Reshaping a minibinder against 3-isopropylmalate dehydratase

Let's begin with a tryptophan. It sits on a helix of our target, the enzyme 3-isopropylmalate dehydratase, and both helices of a 65-residue minibinder lean against it. Keep in mind that every structure and every effect on binding here is a computed guess, presumably a reasonable one, and none is a measurement.

Here is the target: MKKIEGKVLFLDRSDINTDEIIPARYLTEISKQALKPYLLEDLKLGGFNPKTDIDGKSVVISRRNFGCGSSREHAPWAFEVNGIRAIIAVNFARIFRQNMFNRGMLAVELDEKVIDEIFADFAGRDCDCSIAADTENGGTIRLRSGGTGGLTKTYPFVLNGFRRALVESGGWLGYAEQNY

And here is the starting binder: DRRRREFLERLESLLREHIARQAAAAEEAARRGRGRGSDEDADEENNQEMQNALREEVREYKRQQ

Predicted complex (target, then binder):
Amino acid sequence: MKKIEGKVLFLDRSDINTDEIIPARYLTEISKQALKPYLLEDLKLGGFNPKTDIDGKSVVISRRNFGCGSSREHAPWAFEVNGIRAIIAVNFARIFRQNMFNRGMLAVELDEKVIDEIFADFAGRDCDCSIAADTENGGTIRLRSGGTGGLTKTYPFVLNGFRRALVESGGWLGYAEQNY
Amino acid sequence: DRRRREFLERLESLLREHIARQAAAAEEAARRGRGRGSDEDADEENNQEMQNALREEVREYKRQQ
Repeated sequence: MKKIEGKVLFLDRSDINTDEIIPARYLTEISKQALKPYLLEDLKLGGFNPKTDIDGKSVVISRRNFGCGSSREHAPWAFEVNGIRAIIAVNFARIFRQNMFNRGMLAVELDEKVIDEIFADFAGRDCDCSIAADTENGGTIRLRSGGTGGLTKTYPFVLNGFRRALVESGGWLGYAEQNY
Repeated sequence: DRRRREFLERLESLLREHIARQAAAAEEAARRGRGRGSDEDADEENNQEMQNALREEVREYKRQQ
């Protein structure tokens, strides 16, 4: 897996659903690129403006049950075309998590206490993230806040088995090209 | 070159079809309120099923060469 580096978008709410991620009215679009302007368009979250806050971000950090609601491939596609390569949360709706891996995107689950700490320490700040799969069964997330009294913390995560192979291949088409 | 592009498009179509079917089955199971072993076991089975389907499709493409 290539190292993931970039800015963090904090979405401080549980149960962010697939309709909020990509509104159903756009699901007839014929290309993934056409979805780019509409990521998180219907998410109503204090302090969040999808027109300005998504650009330049590579990693999302959120809370419980991310990606709930109707299953749709368009939700991970919308993140992908916006350059979001990883989502870190307490947990995910099962099919959304699988659809992330199907695209070679990284879904990381961290304990709720760890997620609480991350929001307390880093939310509301300009936060850099790097993620490296530097062990056989996972790797390390590094968060760094800029500004006065800068803070750096690291968190281990698990990624192994076939999900790791999918992420390393960039998804199923990449996997098929490399292995068959 | 044109033949390879058409094959890759067919693979993507096959992937979307399998993914949609797996999602529908998972939603049906969730609607019934049934846990069937761990989510990890179900995902592993789905991933193996996809690997088998892709391998067979690639094998068929090569056979038609």

That tryptophan is the target's W172. Near it are the target's F162, L173, Y175 and Y180, and the site also offers charged groups, including E73, R94, R163 and E177. We make each mutant from the current lead, the best design so far, and compare the two. At first, the lead is the starting binder.

1. We start with I19L, E27L and L54A. In the binder's first helix, I19 rests against target E73 and N102, and E27 hydrogen-bonds to target S71. In the second, L54 lies against target W172 and Y180. Introducing these mutations sharply decreases predicted affinity. The mutant cannot be placed on the target with confidence, so we have no new contacts to read. Losing the hydrogen bonds or the leucine's bulk could matter, but we cannot separate the three changes.

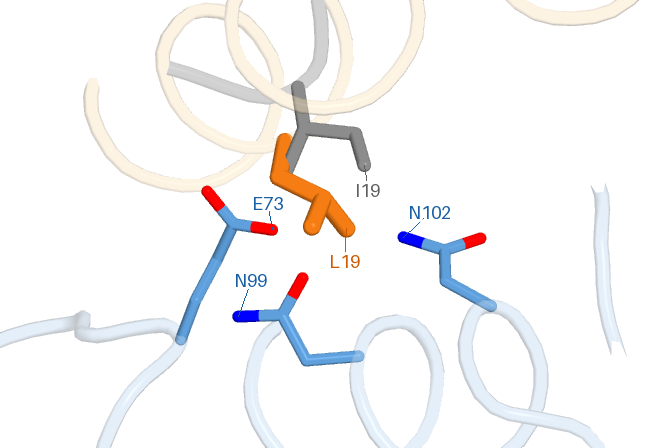
I19L near target E73, N99 and N102, overlaid on the earlier design's pose, with the old side chain gray, the new one orange and target residues blue. Here and below, any dashes link polar atoms that lie close in one sampled model; the text follows the consensus of the predictions, so the two can differ.

2. Next, L54A is paired with N47H. The binder's N47, in the second helix, hydrogen-bonds to target Q98 and nestles against F162 and W172. Seemingly, this mutant's predicted affinity is far lower than the current lead's. Again there is no reliable pose. Both mutants so far shorten L54, which makes that change a suspect, though a histidine ring may also fit poorly at 47.

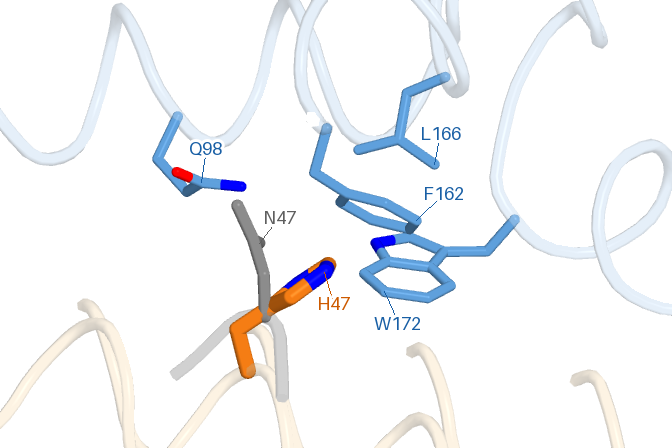
N47H overlaid on the earlier design's pose, with target Q98, F162, L166 and W172.

3. Now consider E40D and K62Y, at opposite ends of the second helix. E40 forms a salt bridge with target R163, and K62 hydrogen-bonds to the backbone of target Y180. For the complex, the pair is predicted to be affinity-reducing. Each new residue only grazes its old partner, and the binder's E12 and L15 lose target K32 and L173, respectively. Plausibly, aspartate is too short and tyrosine cannot stand in for lysine's flexible amine.

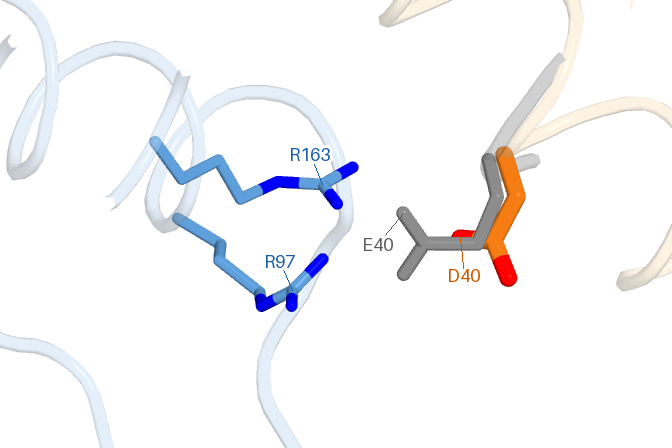
E40D with target R97 and R163.

4. Here is N47T alone, replacing the asparagine that meets target Q98, F162 and W172. Introducing it decreases predicted affinity. The pose is uncertain, so any explanation is tentative. Threonine is shorter, branches next to the backbone and lacks the amide, so it may fail to reach Q98 while fitting beside the rings.

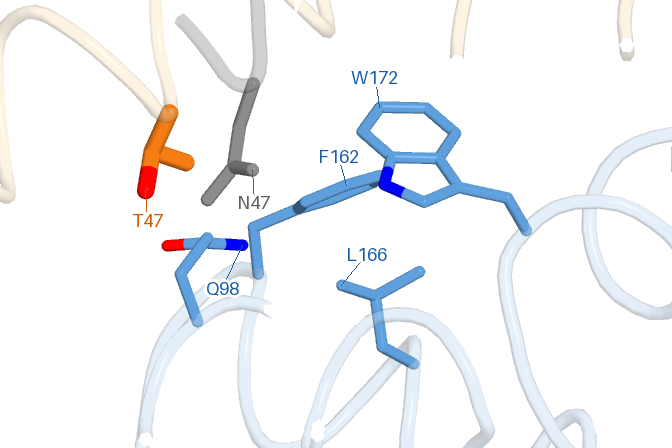
N47T with target Q98, F162, L166 and W172.

5. F7Y adds a hydroxyl to a first-helix residue that has no persistent contact with the target. Seemingly, the mutant's predicted affinity is far higher, and it becomes the current lead. Y7 itself only brushes target E177. Elsewhere, the binder's L54 trades target Y180 for A176, V58 also gains A176, and K62 settles against Y180, while E12 loses its salt bridge to target K32. Perhaps the second helix seats better, but the contacts don't explain so large a gain.

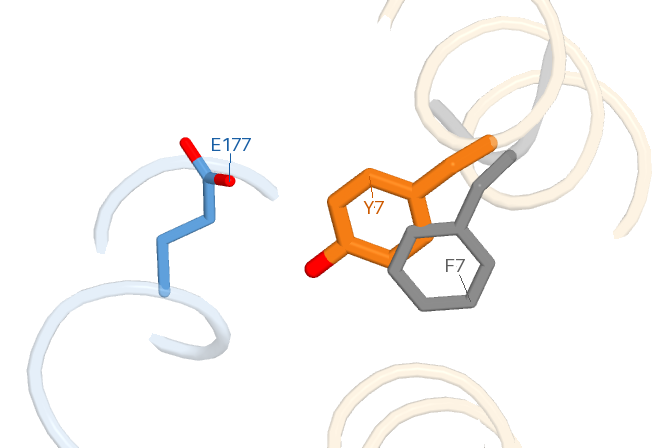
F7Y with target E177.

6. On that background we try Q51H, L54F and K62R. Q51 lies against target F162, W172 and Y175 and now hydrogen-bonds to Y180. L54 touches target W172 and A176, and K62 holds the Y180 backbone. In the complex, this combination is predicted to be strongly affinity-reducing. Yet contacts grow: H51 also leans on Y180, F54 adds target L173 and Y180, and R62 adds the E177 backbone. The phenylalanine may crowd a space suited to leucine, though it is not tested alone.

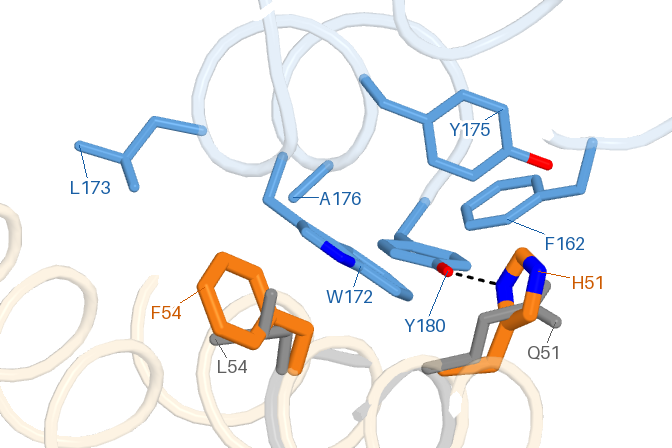
Q51H and L54F with target F162, W172, L173, Y175, A176 and Y180.

7. The next mutant combines E40D, N47D and K62R, changing the binder's links to target R163, Q98 and the Y180 backbone, respectively. Introducing these decreases predicted affinity. D40 lets go of R163, and D47 picks up that salt bridge, staying against F162 and W172 but losing the Q98 hydrogen bond. R62 again adds the target's E177 backbone. One reading is that a charge beside those rings is a poor exchange for the neutral amide.

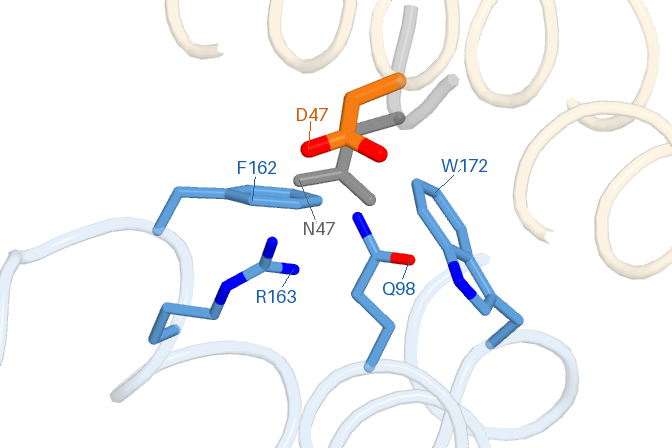
N47D with target Q98, F162, R163 and W172.

8. With E27P we go to the far end of the first helix, where the glutamate hydrogen-bonds to the backbone of target S71. Seemingly, predicted affinity is far lower than the current lead's. P27 makes no lasting contact, and the binder's K62 shifts from the target's Y180 backbone to that of E177. Proline removes the polar side chain and tends to disrupt helices, and either effect could be responsible.

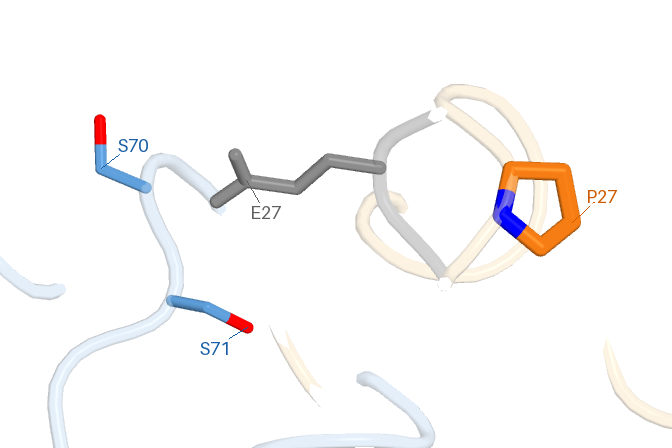
E27P with target S70 and S71.

9. Now take A42L and Q51H, both in the second helix. A42 just skims target R94, while Q51 sits among target F162, W172 and Y175 and bonds to Y180. For the complex, the pair is predicted to be affinity-enhancing, and we carry both forward. L42 lies against R94, and H51 preserves the glutamine's contacts. The binder's D43 also closes on R94, and N46 gains a hydrogen bond to target Q98. Leucine probably suits the arginine's greasy stem, and histidine the aromatic cluster, but the credit is shared.

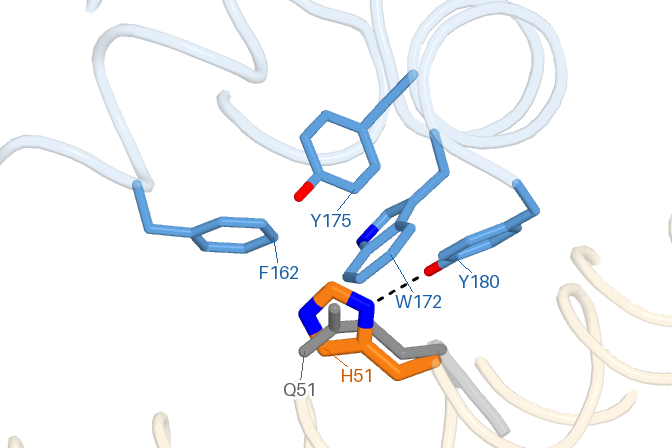
Q51H with target F162, W172, Y175 and Y180.

10. M50L changes a second-helix methionine that rests on target W172. Introducing it decreases predicted affinity. L50 still touches the tryptophan, but the binder's E12, I19 and E40 lose their contacts with target L173, N102 and R163, respectively. The branched side chain may shift this particular lead slightly. The local contact offers no explanation.

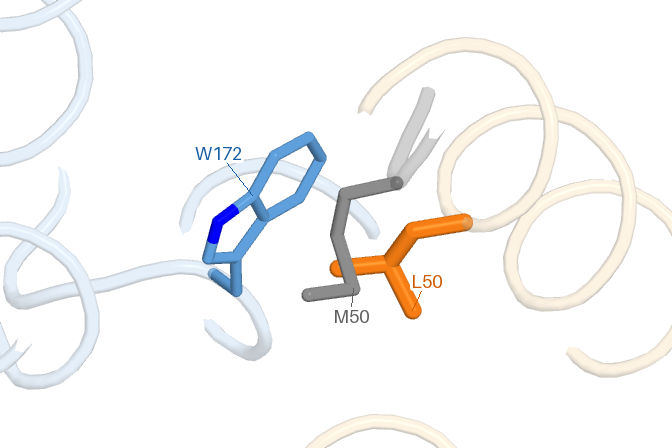
M50L with target W172.

11. Next come Q22T, D41E and N46E. Q22, in the first helix, lightly touches target I95 and Q98. In the second, D41 has no regular partner, and N46 hydrogen-bonds to Q98. Seemingly, the mutant's predicted affinity is higher, so all three enter the current lead. E46 keeps that hydrogen bond and adds a salt bridge to target R94, while T22 only grazes I95 and E41 stays uninvolved. The binder's L15 gains target R103 and I19 moves from target N102 to N99, though E40 loses R163. The new salt bridge is the likeliest contributor, but it is not isolated.

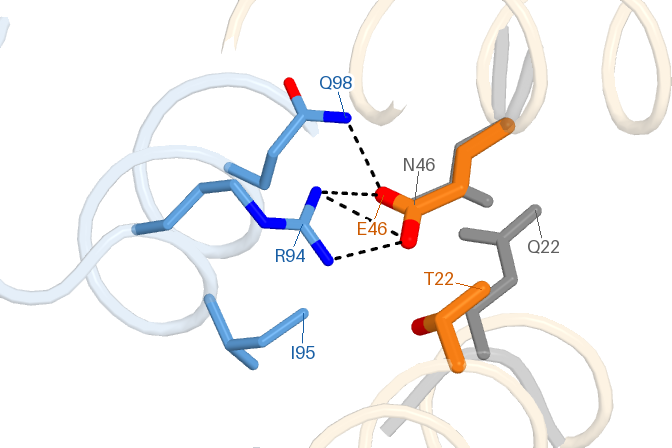
N46E and Q22T with target R94, I95 and Q98.

12. Here K62R appears alone, replacing the lysine that bonds to the target's Y180 backbone. In the complex, it is predicted to be roughly affinity-neutral, and the lead keeps lysine. R62 reaches the backbones of both E177 and Y180. Either long, basic side chain apparently serves, which suggests that mutants 6 and 7 suffered from their other mutations.

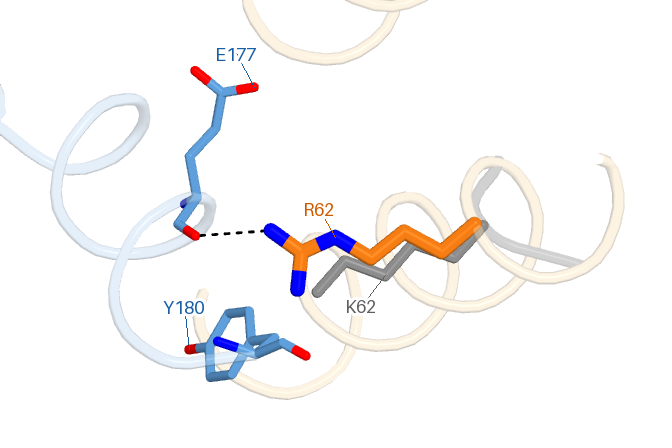
K62R with target E177 and Y180.

13. We now combine M50L and K62R, at the residues touching target W172 and the Y180 backbone. Introducing both leaves predicted affinity essentially unchanged, and neither is kept. L50 stays on W172, R62 adds the E177 backbone, and the binder's H51 loses target F162. The earlier cost of M50L does not reappear, so it may depend on the surrounding sequence.

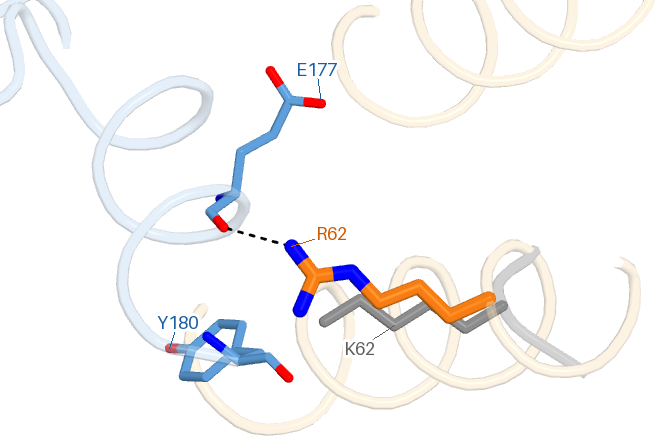
K62R with target E177 and Y180, in the mutant that also carries M50L.

14. E17Q removes a charge from a first-helix residue with no consistent target partner. Seemingly, predicted affinity is about the same as that of the current lead, which stays. Q17 finds no partner either, so the target presumably feels little of this charge.

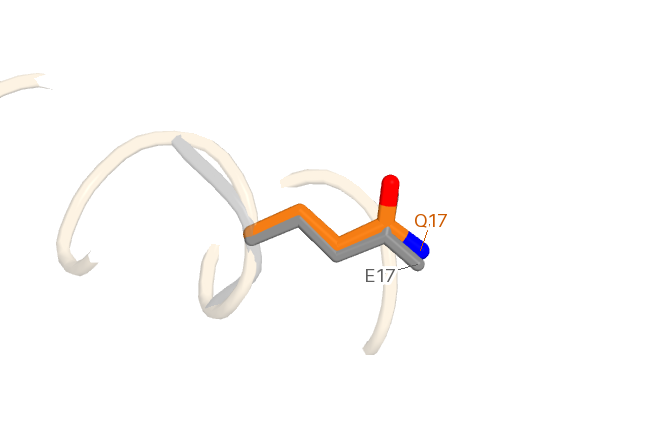
E17Q, with no target residue close enough to be drawn.

15. V58T puts a hydroxyl in place of a methyl where the second helix meets target A176 and Y180. For the complex, it is predicted to be about affinity-neutral, and we retain valine. T58 keeps Y180 and loses A176, while the binder's K62 moves against Y180. Threonine's similar shape probably makes it an adequate substitute.

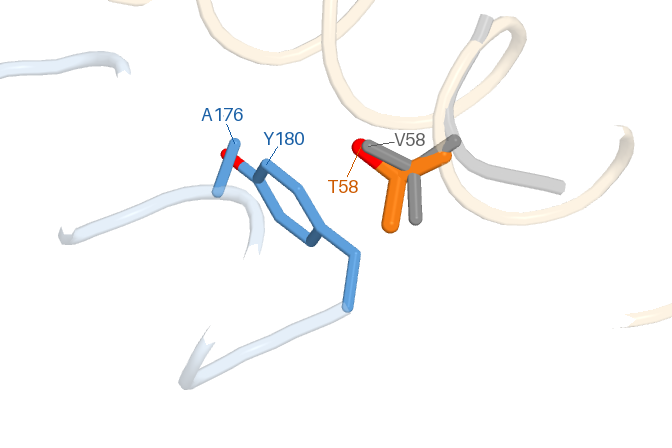
V58T with target A176 and Y180.

16. Consider Y7L, L42G and R55F together. Y7 brushes target E177, L42 lies against target R94, and R55 leans on target Y180. Introducing these sharply decreases predicted affinity. L7 loses touch with the target, G42 scarcely reaches R94, and F55 stays on Y180. Two previously adopted side chains are gone, and glycine may loosen the helix, but we cannot apportion the damage.

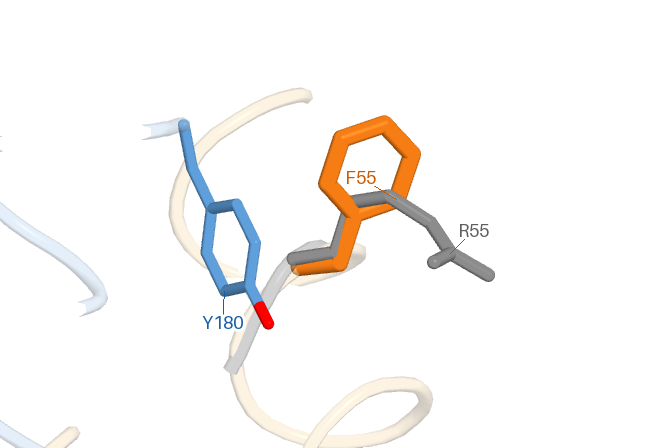
R55F with target Y180.

17. This mutant carries I19A, E44A and M50L. I19 touches target E73 and N99, E44 in the second helix has no stable partner, and M50 rests on target W172. Seemingly, predicted affinity is about the same, and the current lead stands. A19 only skims its neighbors, A44 remains uninvolved, and L50 keeps W172. The binder's L15 loses target R103, but R16 also moves away from that like charge. Either bulk at 19 matters little here, or the changes offset one another.

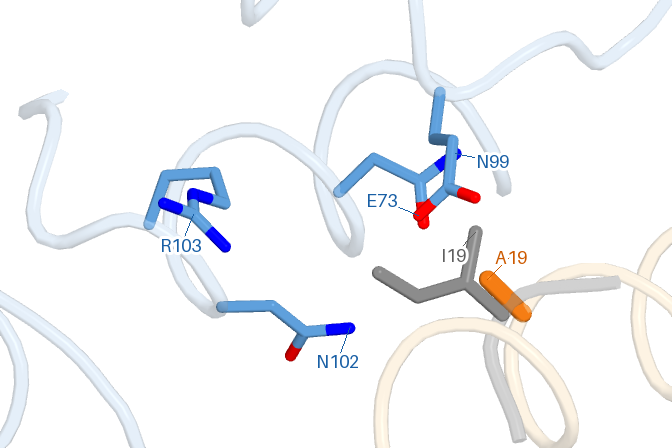
I19A with target E73, N99, N102 and R103.

18. Now we make T22L, A23E and L42Y. In the first helix, T22 grazes target I95 and A23 sits against target S71. In the second, L42 meets target R94. For the complex, the combination is predicted to be strongly affinity-reducing. No trustworthy pose emerges. All three side chains grow, so crowding is a reasonable guess.

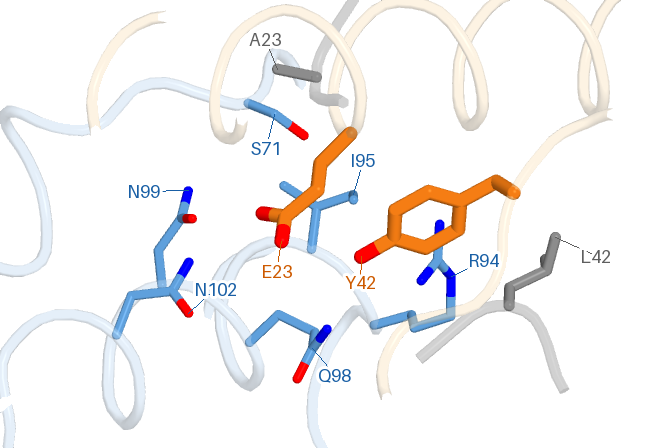
A23E and L42Y overlaid on the earlier design's pose, with target S71, R94, I95, Q98, N99 and N102.

The best design overall is therefore mutant 11, carrying F7Y, Q22T, D41E, A42L, N46E and Q51H. Its modelled interface is confident, and its predicted affinity is far above that of the starting binder.

Here is its sequence: DRRRREYLERLESLLREHIARTAAAAEEAARRGRGRGSDEELDEEENQEMHNALREEVREYKRQQ

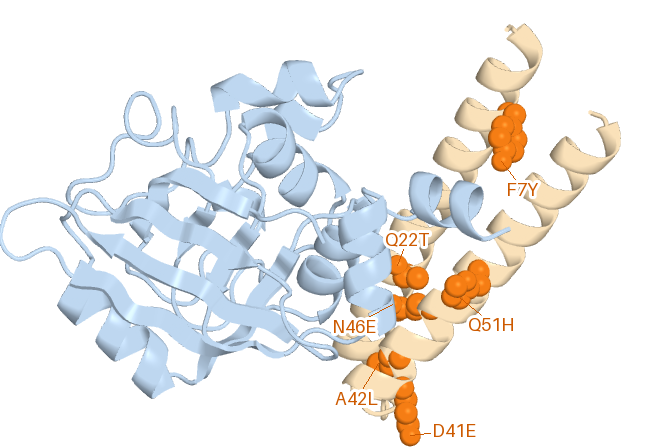
The final complex, with the target pale blue, the binder pale orange and side chains that differ from the start as orange spheres.

So what does this target want? The predictions favor covering its W172, L173 and neighboring rings with moderately sized side chains: the binder's L11, L15, M50, H51 and L54, with V58 and R55 against Y180. They favor asparagine at binder position 47, where it bonds to target Q98. Around target R94, they favor the acids D43 and E46 alongside L42, although the mutations at 42 and 46 each arrived with others. Toward the edges, they favor tyrosine at 7, the clearest single gain, glutamate at 27 for the target's S71 backbone, and lysine or arginine at 62 for its Y180 backbone.

Binder positions 17 and 58 accept conservative swaps, and 19, 44 and 50 appear to have some latitude in the final background. The predictions argue against proline at 27 and threonine at 47. More tentatively, since these come from combined mutations, avoid histidine or aspartate at 47, alanine or phenylalanine at 54, glycine at 42, and enlarging 22, 23 and 42 together.